The target is a transposase from Hyphomicrobiales.

Target sequence: MKLLTKAQYDKLLENGRRQAPLKGTEGELDFAPVVKLFNAYGAGTWLLTELDPDEPDIAWALADLGMGCAEFGTISLSELASLRHPLGFTLIERDRSWEASAPVSAYIRASVEAGHIIDHLPAEQQSSQAL

Starting nanobody, numbered sequentially along the chain: QVQLVESGGGLVQPGGSLRLSCAASGFTISKFITSWVRQAPGEGFEWVSSIVSSGATLDGDSAKGRFTTSRDDAKNTLYLQMSNLQPEDTGVYYCATIYLSISGGLKFSWGQGTQVTVSS

Predicted complex (target, then binder):
Amino acid sequence: MKLLTKAQYDKLLENGRRQAPLKGTEGELDFAPVVKLFNAYGAGTWLLTELDPDEPDIAWALADLGMGCAEFGTISLSELASLRHPLGFTLIERDRSWEASAPVSAYIRASVEAGHIIDHLPAEQQSSQAL
Amino acid sequence: QVQLVESGGGLVQPGGSLRLSCAASGFTISKFITSWVRQAPGEGFEWVSSIVSSGATLDGDSAKGRFTTSRDDAKNTLYLQMSNLQPEDTGVYYCATIYLSISGGLKFSWGQGTQVTVSS
């Protein structure tokens, strides 16, 4: 089972390539998340924004593992895809109906405040993306 | 602090029944996949059943037709109702919660187990 469509993979990689020369500068880009991954059977949600262009198995994501906090950091796509319950079923799926409505910074702010991912923002929080 | 405490084990004759409980504290049991796992004397671990966040259950071969897994979210407790017990069901029964670590792998929290002995 593929976690990403080709279009999503290409967009994440394009985002990563655009970001790479800007990391650590005032020019860092605030991408809207491209795709939501989730654990279909329990806690685990990731909103992915970009791949590392030098190691594209590594994605940047806002993550919530059910432990009372949400964090923006890195995850391995191959590790997520490999997660299986001992009874043999895979855990991680792509949310095929979810679309971002704001840059990731808006999701981070709402989610960190809440202690878990907020993946649908009220209209007033969405206005922070209108630069 | 995450804790799982199993109870309800004991000695039972073949054909008998037991109800095991697993009281969870320090986390919300319904957010995670929680399982019953057993170990017979001198054997490895065998996955008996799991209950997922939605409340759906997934049974291993040993559980089908004889064991029922359920969860009481208000009490934060997992149950295993065992029926028609046989000597091969003898072992220590553990409650295990499956979660994802920040390092990206599966991790397990285990209780200390409850002994089930089936003998005449």
């Amino acid at each position: 089972m593929k976690l990403l469509t080709k279009a999503q993979y290409d967009k994440l990689l394009e985002n990563g390539r655009r970001q790479a020369p800007l990391k650590g500068t005032e020019g860092e880009l605030d991408f809207a998340p491209v795709v939501k991954l989730f654990n279909a059977y329990g806690a685990g949600t990731w909103l992915l924004t970009e791949l590392d262009p030098d190691e594209p198995d590594i994605a940047w994501a806002l993550a919530d593992l059910g432990m009372g906090c949400a964090e923006f950091g890195t995850i391995s796509l191959s590790e997520l895809a490999s997660l299986r319950h001992p009874l043999g079923f895979t855990l991680i799926e792509r949310d095929r109906s979810w679309e971002a409505s704001a840059p990731v910074s808006a999701y981070i702010r709402a989610s960190v405040e809440a202690g878990h991912i907020i993946d649908h923002l009220p209209a007033e929080q969405q206005s922070s993306q209108a630069l | 602090q995450v804790q799982l405490v199993e109870s309800g084990g004991g000695l039972v004759q073949p054909g008998g029944s037991l109800r095991l409980s697993c009281a969870a504290s320090g986390f919300t049991i319904s957010k995670f996949i929680t399982s019953w796992v057993r170990q017979a004397p001198g054997e490895g671990f065998e996955w008996v059943s799991s209950i997922v966040s939605s409340g759906a259950t997934l049974d291993g071969d040993s559980a089908k037709g004889r064991f029922t897994t359920s969860r009481d979210d208000a009490k934060n407790t997992l149950y295993l109702q065992m029926s028609n017990l046989q000597p091969e069901d003898t072992g220590v029964y553990y409650c295990a919660t499956i979660y994802l670590s920040i390092s990206g792998g599966l991790k397990f929290s285990w209780g200390q187990g409850t002994q089930v002995t089936v003998s005449s």

All structures and binding effects described here are computed rather than measured.

The first mutant changes Leu100 to Ile in the binder's CDR3, where the leucine rests against the target's Trp46 and Leu83. Predicted binding is improved, and this mutant becomes the reference. Isoleucine keeps both partners and adds the target's Asn39, although binder Leu106 loosens its contact with Leu83. Branching closer to the backbone probably fits this hydrophobic site better.

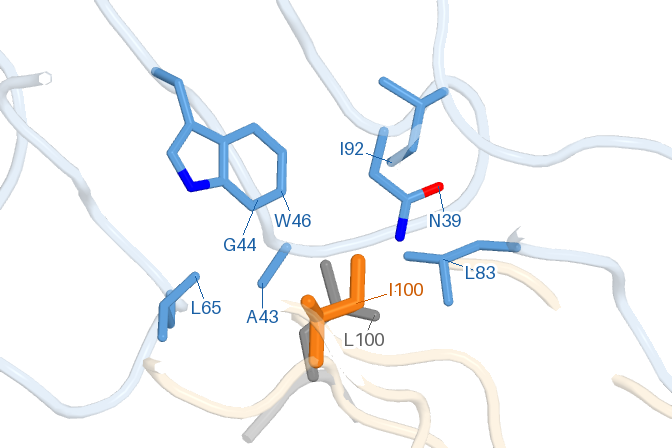
Leu100 to Ile near the target's Asn39, Trp46 and Leu83, with the old side chain in gray, the new one in orange and target residues in blue. Dashes in these pictures mark polar contacts in a single prediction; the description keeps to bonds found in a majority of the models.

The next mutant combines Ser53 to Trp in CDR2 with Ile102 to Met, Ser103 to Met and Leu106 to Phe in CDR3. Ser53 hydrogen-bonds to the backbone of the target's Tyr41, Ile102 lies against its Leu65, and the other two only graze the target. Computed binding goes down sharply. No reliable complex is modelled, so the added bulk is a possible but untested explanation.

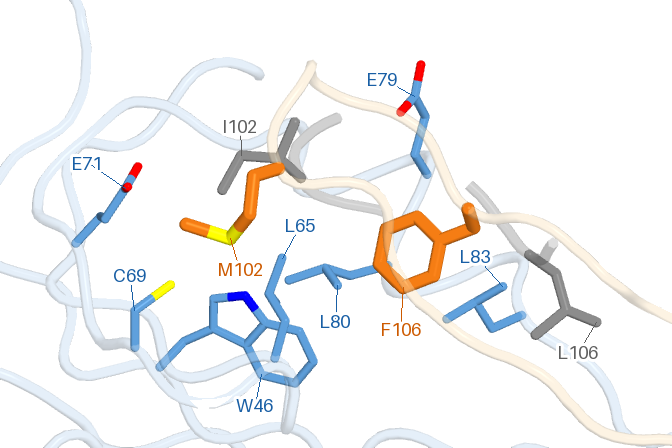
Leu106 to Phe and Ile102 to Met, with the target's Leu65, Glu71 and Leu83.

Val52 to Trp, at a CDR2 position touching the target's Tyr41, is paired with Leu106 to Met, which replaces a side chain brushing its Leu83, Arg84 and Leu91. This is a far poorer predicted binder, with no dependable placement on the target. An indole may be too large for the space valine fills, though the two substitutions cannot be separated.

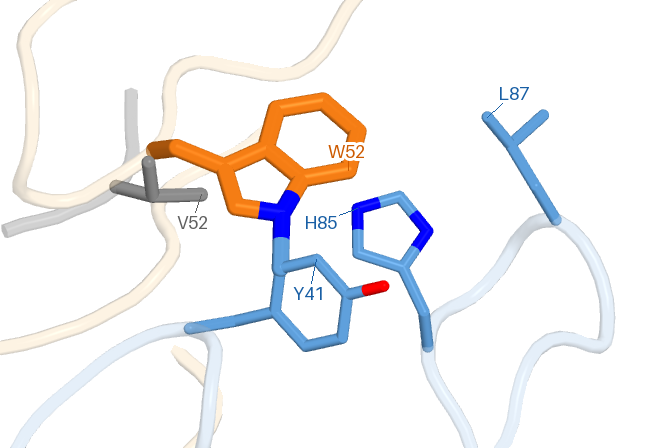
Val52 to Trp, with the target's Tyr41, His85 and Leu87.

Leu58 to Phe in CDR2 comes with Ser103 to Thr. The leucine contacts the target's Phe89, while the serine skims its Ile75 and Glu79. The predicted effect is positive, and both substitutions enter the reference. Phe58 reaches the target's Tyr41 as well as Phe89, whereas Thr103 remains peripheral, so an aromatic cluster is the likelier source of the gain. Elsewhere, binder Leu106 settles back onto the target's Leu83, and framework Trp47 loses contact with the target's His85.

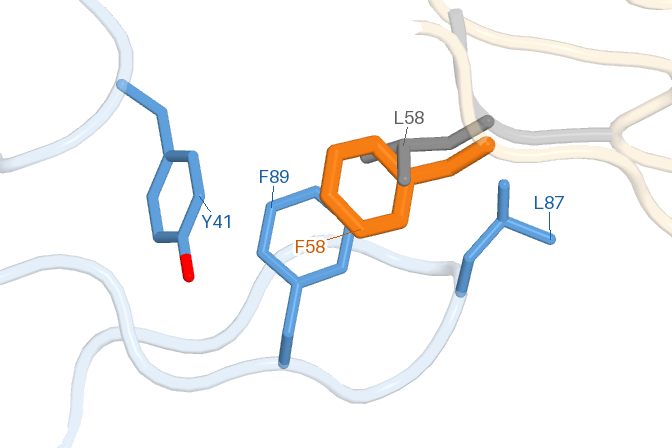
Leu58 to Phe, with the target's Tyr41, Leu87 and Phe89.

Ile102 to Met is now combined with Leu106 to Glu. In the reference, Ile102 touches the target's Leu65, and Leu106 its Leu83 and Leu91. Predicted binding is reduced. Methionine retains Leu65, but glutamate keeps only Leu83, even as binder Ile33 picks up Leu91. Placing a carboxylate against leucines probably carries a desolvation cost.

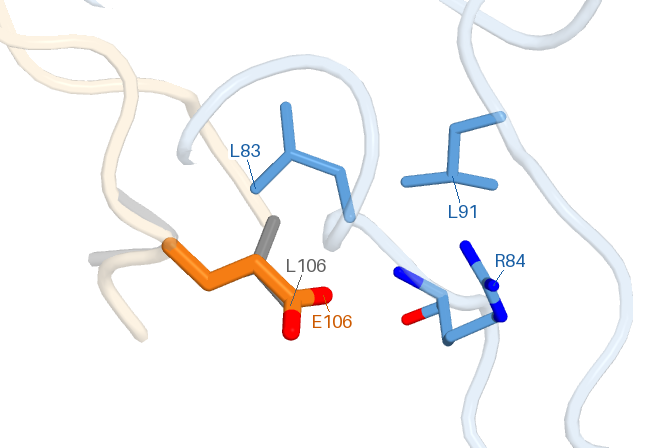
Leu106 to Glu, with the target's Leu83, Arg84 and Leu91.

Another mutant joins Ile102 to Met, at the contact with the target's Leu65, with Ser30 to Gly, at a CDR1 position that has no lasting target contact. The pair is expected to enhance affinity and is carried forward. Met102 extends from Leu65 to the target's Glu71, and binder Ile33 gains the target's Leu91. Methionine's longer reach may help, but Gly30, though it makes no steady contact, could contribute through loop shape.

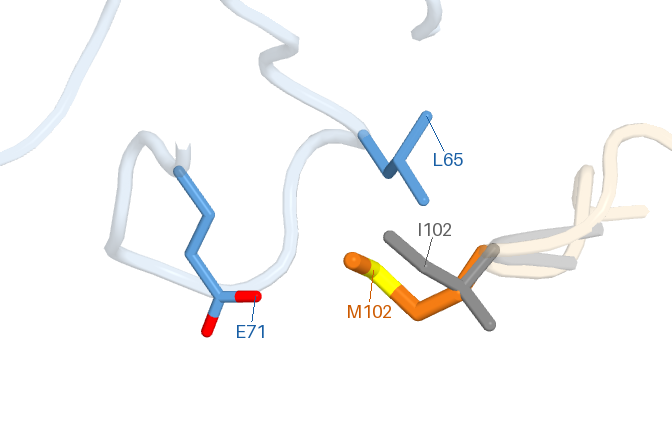
Ile102 to Met, with the target's Leu65 and Glu71.

Ser35 to Gly, Ser53 to Thr, Phe58 to Trp and Leu106 to Ser are made together. On the target, Ser35 grazes His85, Ser53 bonds to the Tyr41 backbone, Phe58 meets Tyr41 and Phe89, and Leu106 covers Leu83 and Leu91. Predicted binding is greatly reduced. Thr53 keeps its hydrogen bonds and adds the target's Gly42, and Trp58 keeps both aromatic partners. Gly35 loses touch, however, and Ser106 only brushes Leu83, so these two truncations may be responsible.

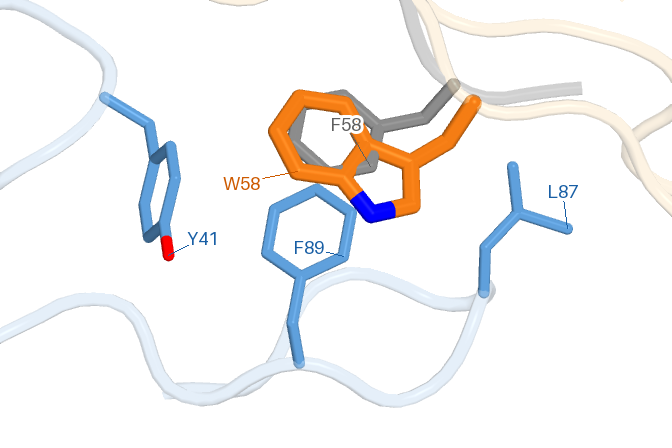
Phe58 to Trp, with the target's Tyr41, Leu87 and Phe89.

Lys31 to Ile in CDR1 accompanies Leu106 to Glu. Lys31 forms a backbone-to-backbone hydrogen bond with the target's Ala43, and Leu106 lies on its Leu83 and Leu91. The predicted effect is strongly negative. Ile31 preserves the bond and adds the target's Gly66, but Glu106 gives up Leu91, the binder shifts on the target, and its Ile98 leaves the target's His85. The new charge is again a suspect.

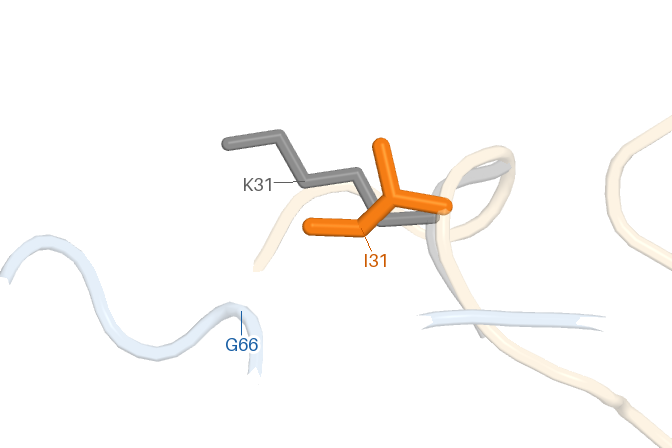
Lys31 to Ile, with the target's Gly66.

Phe32 to Ile in CDR1 is tried with Val52 to Trp and, in CDR3, Ile98 to Gln and Gly104 to Ile. Phe32 spans the target's Ala43, Gly66 and Met67, Val52 touches its Tyr41, Ile98 meets its His85, and Gly104 skirts its Glu79, Leu80 and Leu83. Computed binding falls steeply, leaving no trustworthy model of the complex. Trp52 has now featured in two such losses, which suggests crowding without establishing it.

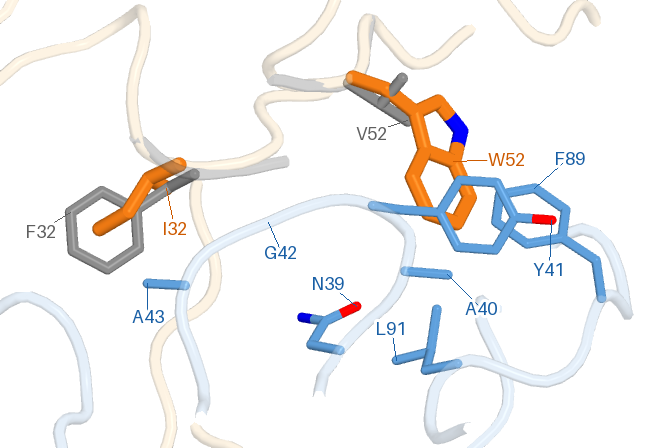
Phe32 to Ile and Val52 to Trp, overlaid on the reference pose, with the target's Tyr41, Ala43 and Phe89.

Leu106 to Glu is then made alone, replacing the side chain that lies against the target's Leu83 and Leu91. The mutant is a poorer predicted binder. Glutamate loses Leu91, and a new backbone hydrogen bond between binder Thr103 and the target's Ser76 does not compensate. This isolates the penalty: despite the target's nearby Arg84, no salt bridge appears, and the charge seems ill suited to its nonpolar neighbours.

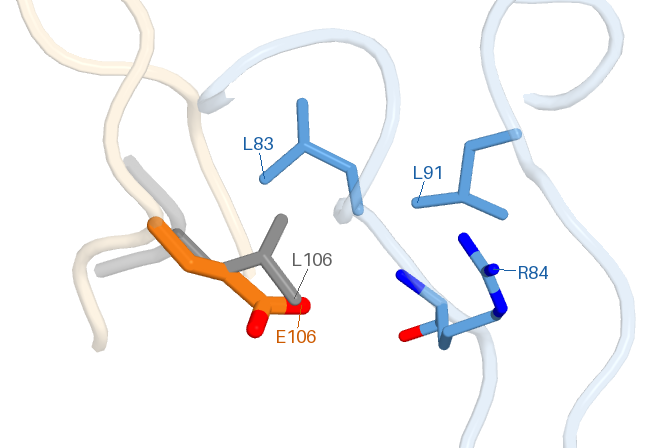
Leu106 to Glu, with the target's Leu83, Arg84 and Leu91.

Ile100 to Glu is coupled with Gly104 to Ala. Ile100 sits against the target's Asn39, Trp46 and Leu83, while Gly104 lightly touches its Glu79, Leu80 and Leu83. These substitutions are expected to reduce affinity greatly, and the binder's position becomes uncertain. Burying a charge in a hydrophobic site is a plausible cause, although the loop may also need its glycine.

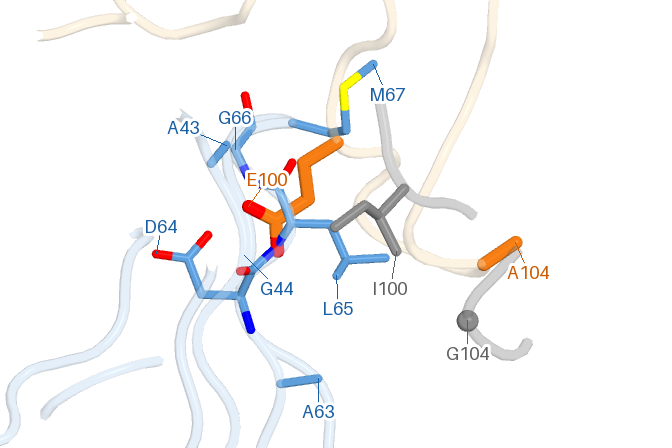
Ile100 to Glu and Gly104 to Ala, overlaid on the reference pose, with the target's Ala43, Leu65 and Met67.

The next set is Val52 to Leu, Phe58 to Val, Ile100 to Phe and Met102 to His. The first two positions share the target's Tyr41, with Phe58 also on its Phe89. Ile100 contacts the target's Asn39, Trp46 and Leu83, and Met102 its Leu65 and Glu71. Predicted binding is much reduced, and no credible arrangement emerges. Reshaping so many contacts at once probably spoils the fit, but no single substitution can be blamed.

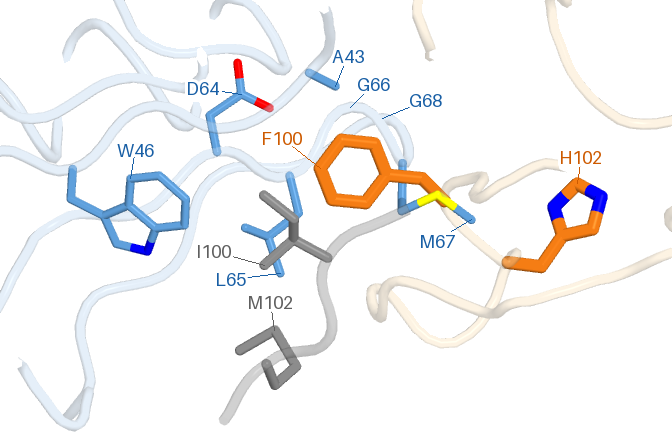
Ile100 to Phe and Met102 to His, overlaid on the reference pose, with the target's Trp46, Leu65 and Met67.

Lys31 to Ile returns with Ile98 to Leu, Tyr99 to Phe and Ser101 to Thr in CDR3. Lys31 bonds to the backbone of the target's Ala43, Ile98 touches its His85, Tyr99 currently has no stable partner, and Ser101 grazes its Leu65. Computed binding goes up, and all four join the reference. Ile31 keeps the bond and adds the target's Gly66, Leu98 moves to its Leu91, Phe99 engages its Met67, and Thr101 stays marginal. Binder Ile33 gives up Leu91, and binder Ser50 no longer packs against His85. Better nonpolar coverage probably explains the gain, which belongs to the group. Ile31 is evidently acceptable in this setting, with Leu106 retained.

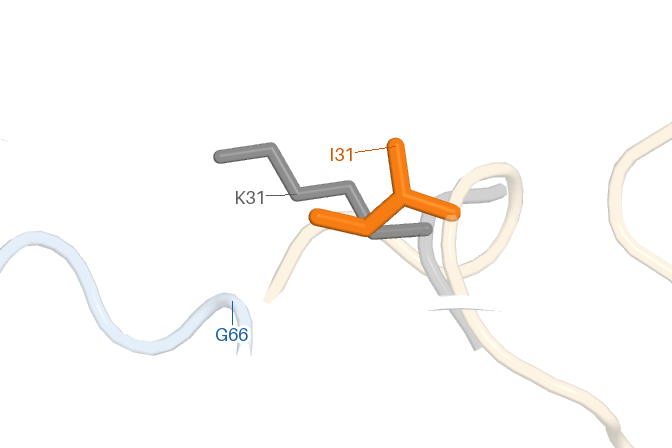
Lys31 to Ile, with the target's Gly66.

Phe58 to Tyr is paired with Leu106 to Gln. Phe58 lies against the target's Tyr41 and Phe89, and Leu106 now against its Leu83. Predicted binding is essentially unchanged, so the reference stays. Tyr58 keeps both partners, and Gln106 holds Leu83 while hydrogen-bonding to the backbone of the target's Arg84. Binder Ile100 also gains the target's Leu65, and binder Thr103 bonds to its Ser76 backbone, without net benefit. The tolerance of glutamine suggests that glutamate's drawback is its charge.

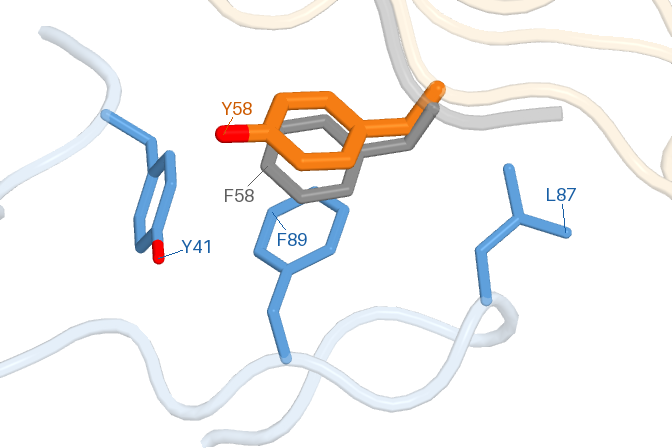
Phe58 to Tyr, with the target's Tyr41, Leu87 and Phe89.

Phe32 to Lys, Phe58 to Pro, Phe99 to Tyr and Leu106 to Met are introduced together. On the target, Phe32 covers Ala43, Gly66 and Met67, Phe58 meets Tyr41 and Phe89, Phe99 touches Met67, and Leu106 touches Leu83. The result is a much poorer predicted binder with no well-defined complex. Exchanging two interface rings for a charge and a proline seems more likely to matter than the two conservative substitutions.

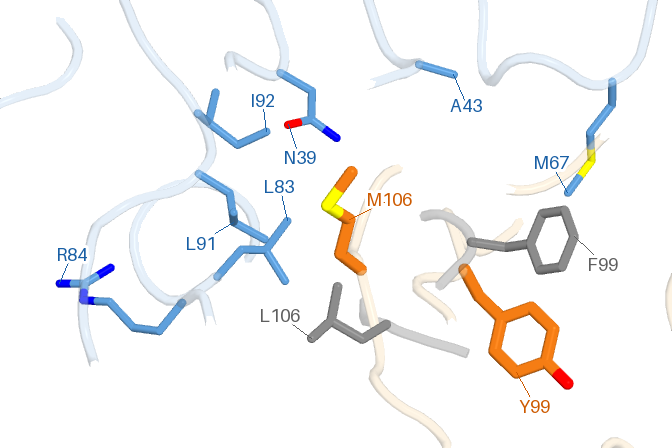
Leu106 to Met and Phe99 to Tyr, with the target's Met67, Leu83 and Leu91.

The best design carries Gly30, Ile31, Phe58, Leu98, Phe99, Ile100, Thr101, Met102 and Thr103. It is a far better predicted binder than the starting nanobody, and its interface is modelled with confidence.

Its sequence: QVQLVESGGGLVQPGGSLRLSCAASGFTIGIFITSWVRQAPGEGFEWVSSIVSSGATFDGDSAKGRFTTSRDDAKNTLYLQMSNLQPEDTGVYYCATLFITMTGGLKFSWGQGTQVTVSS

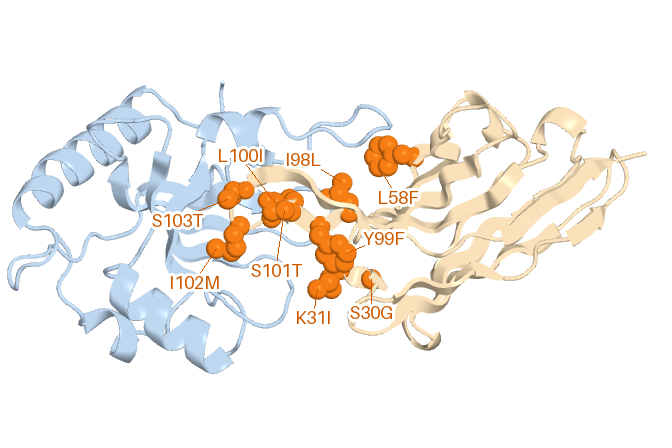
The whole final complex, with the target in pale blue, the binder in pale orange and side chains that differ from the start as orange spheres.

Against this target, the predictions favor a largely nonpolar surface held by a few hydrogen bonds. In CDR3, they favor isoleucine at 100 against the target's Asn39, Trp46 and Leu83, supported by binder Leu98 on Leu91, Met102 on Leu65 and an uncharged residue at 106, leucine or perhaps glutamine, on Leu83. The target's Tyr41 and Phe89 suit Phe or Tyr at binder position 58 beside a compact Val52, with Ile33 also on Tyr41. Binder Ile31, Phe32 and Phe99 cover the target's Ala43, Gly66 and Met67, while Trp47 and Phe108 meet its Pro86.

The polar anchors worth keeping are binder Ser35 and Ser50 to the target's His85, Ser53 to its Tyr41 backbone, and the backbone bond from position 31 to its Ala43. The clearest thing to avoid is glutamate at 106. On weaker evidence from combined substitutions, the predictions also disfavor charge or an aromatic ring at 100, larger residues at 52, and loss of the rings at 32 and 58 or the glycine at 104.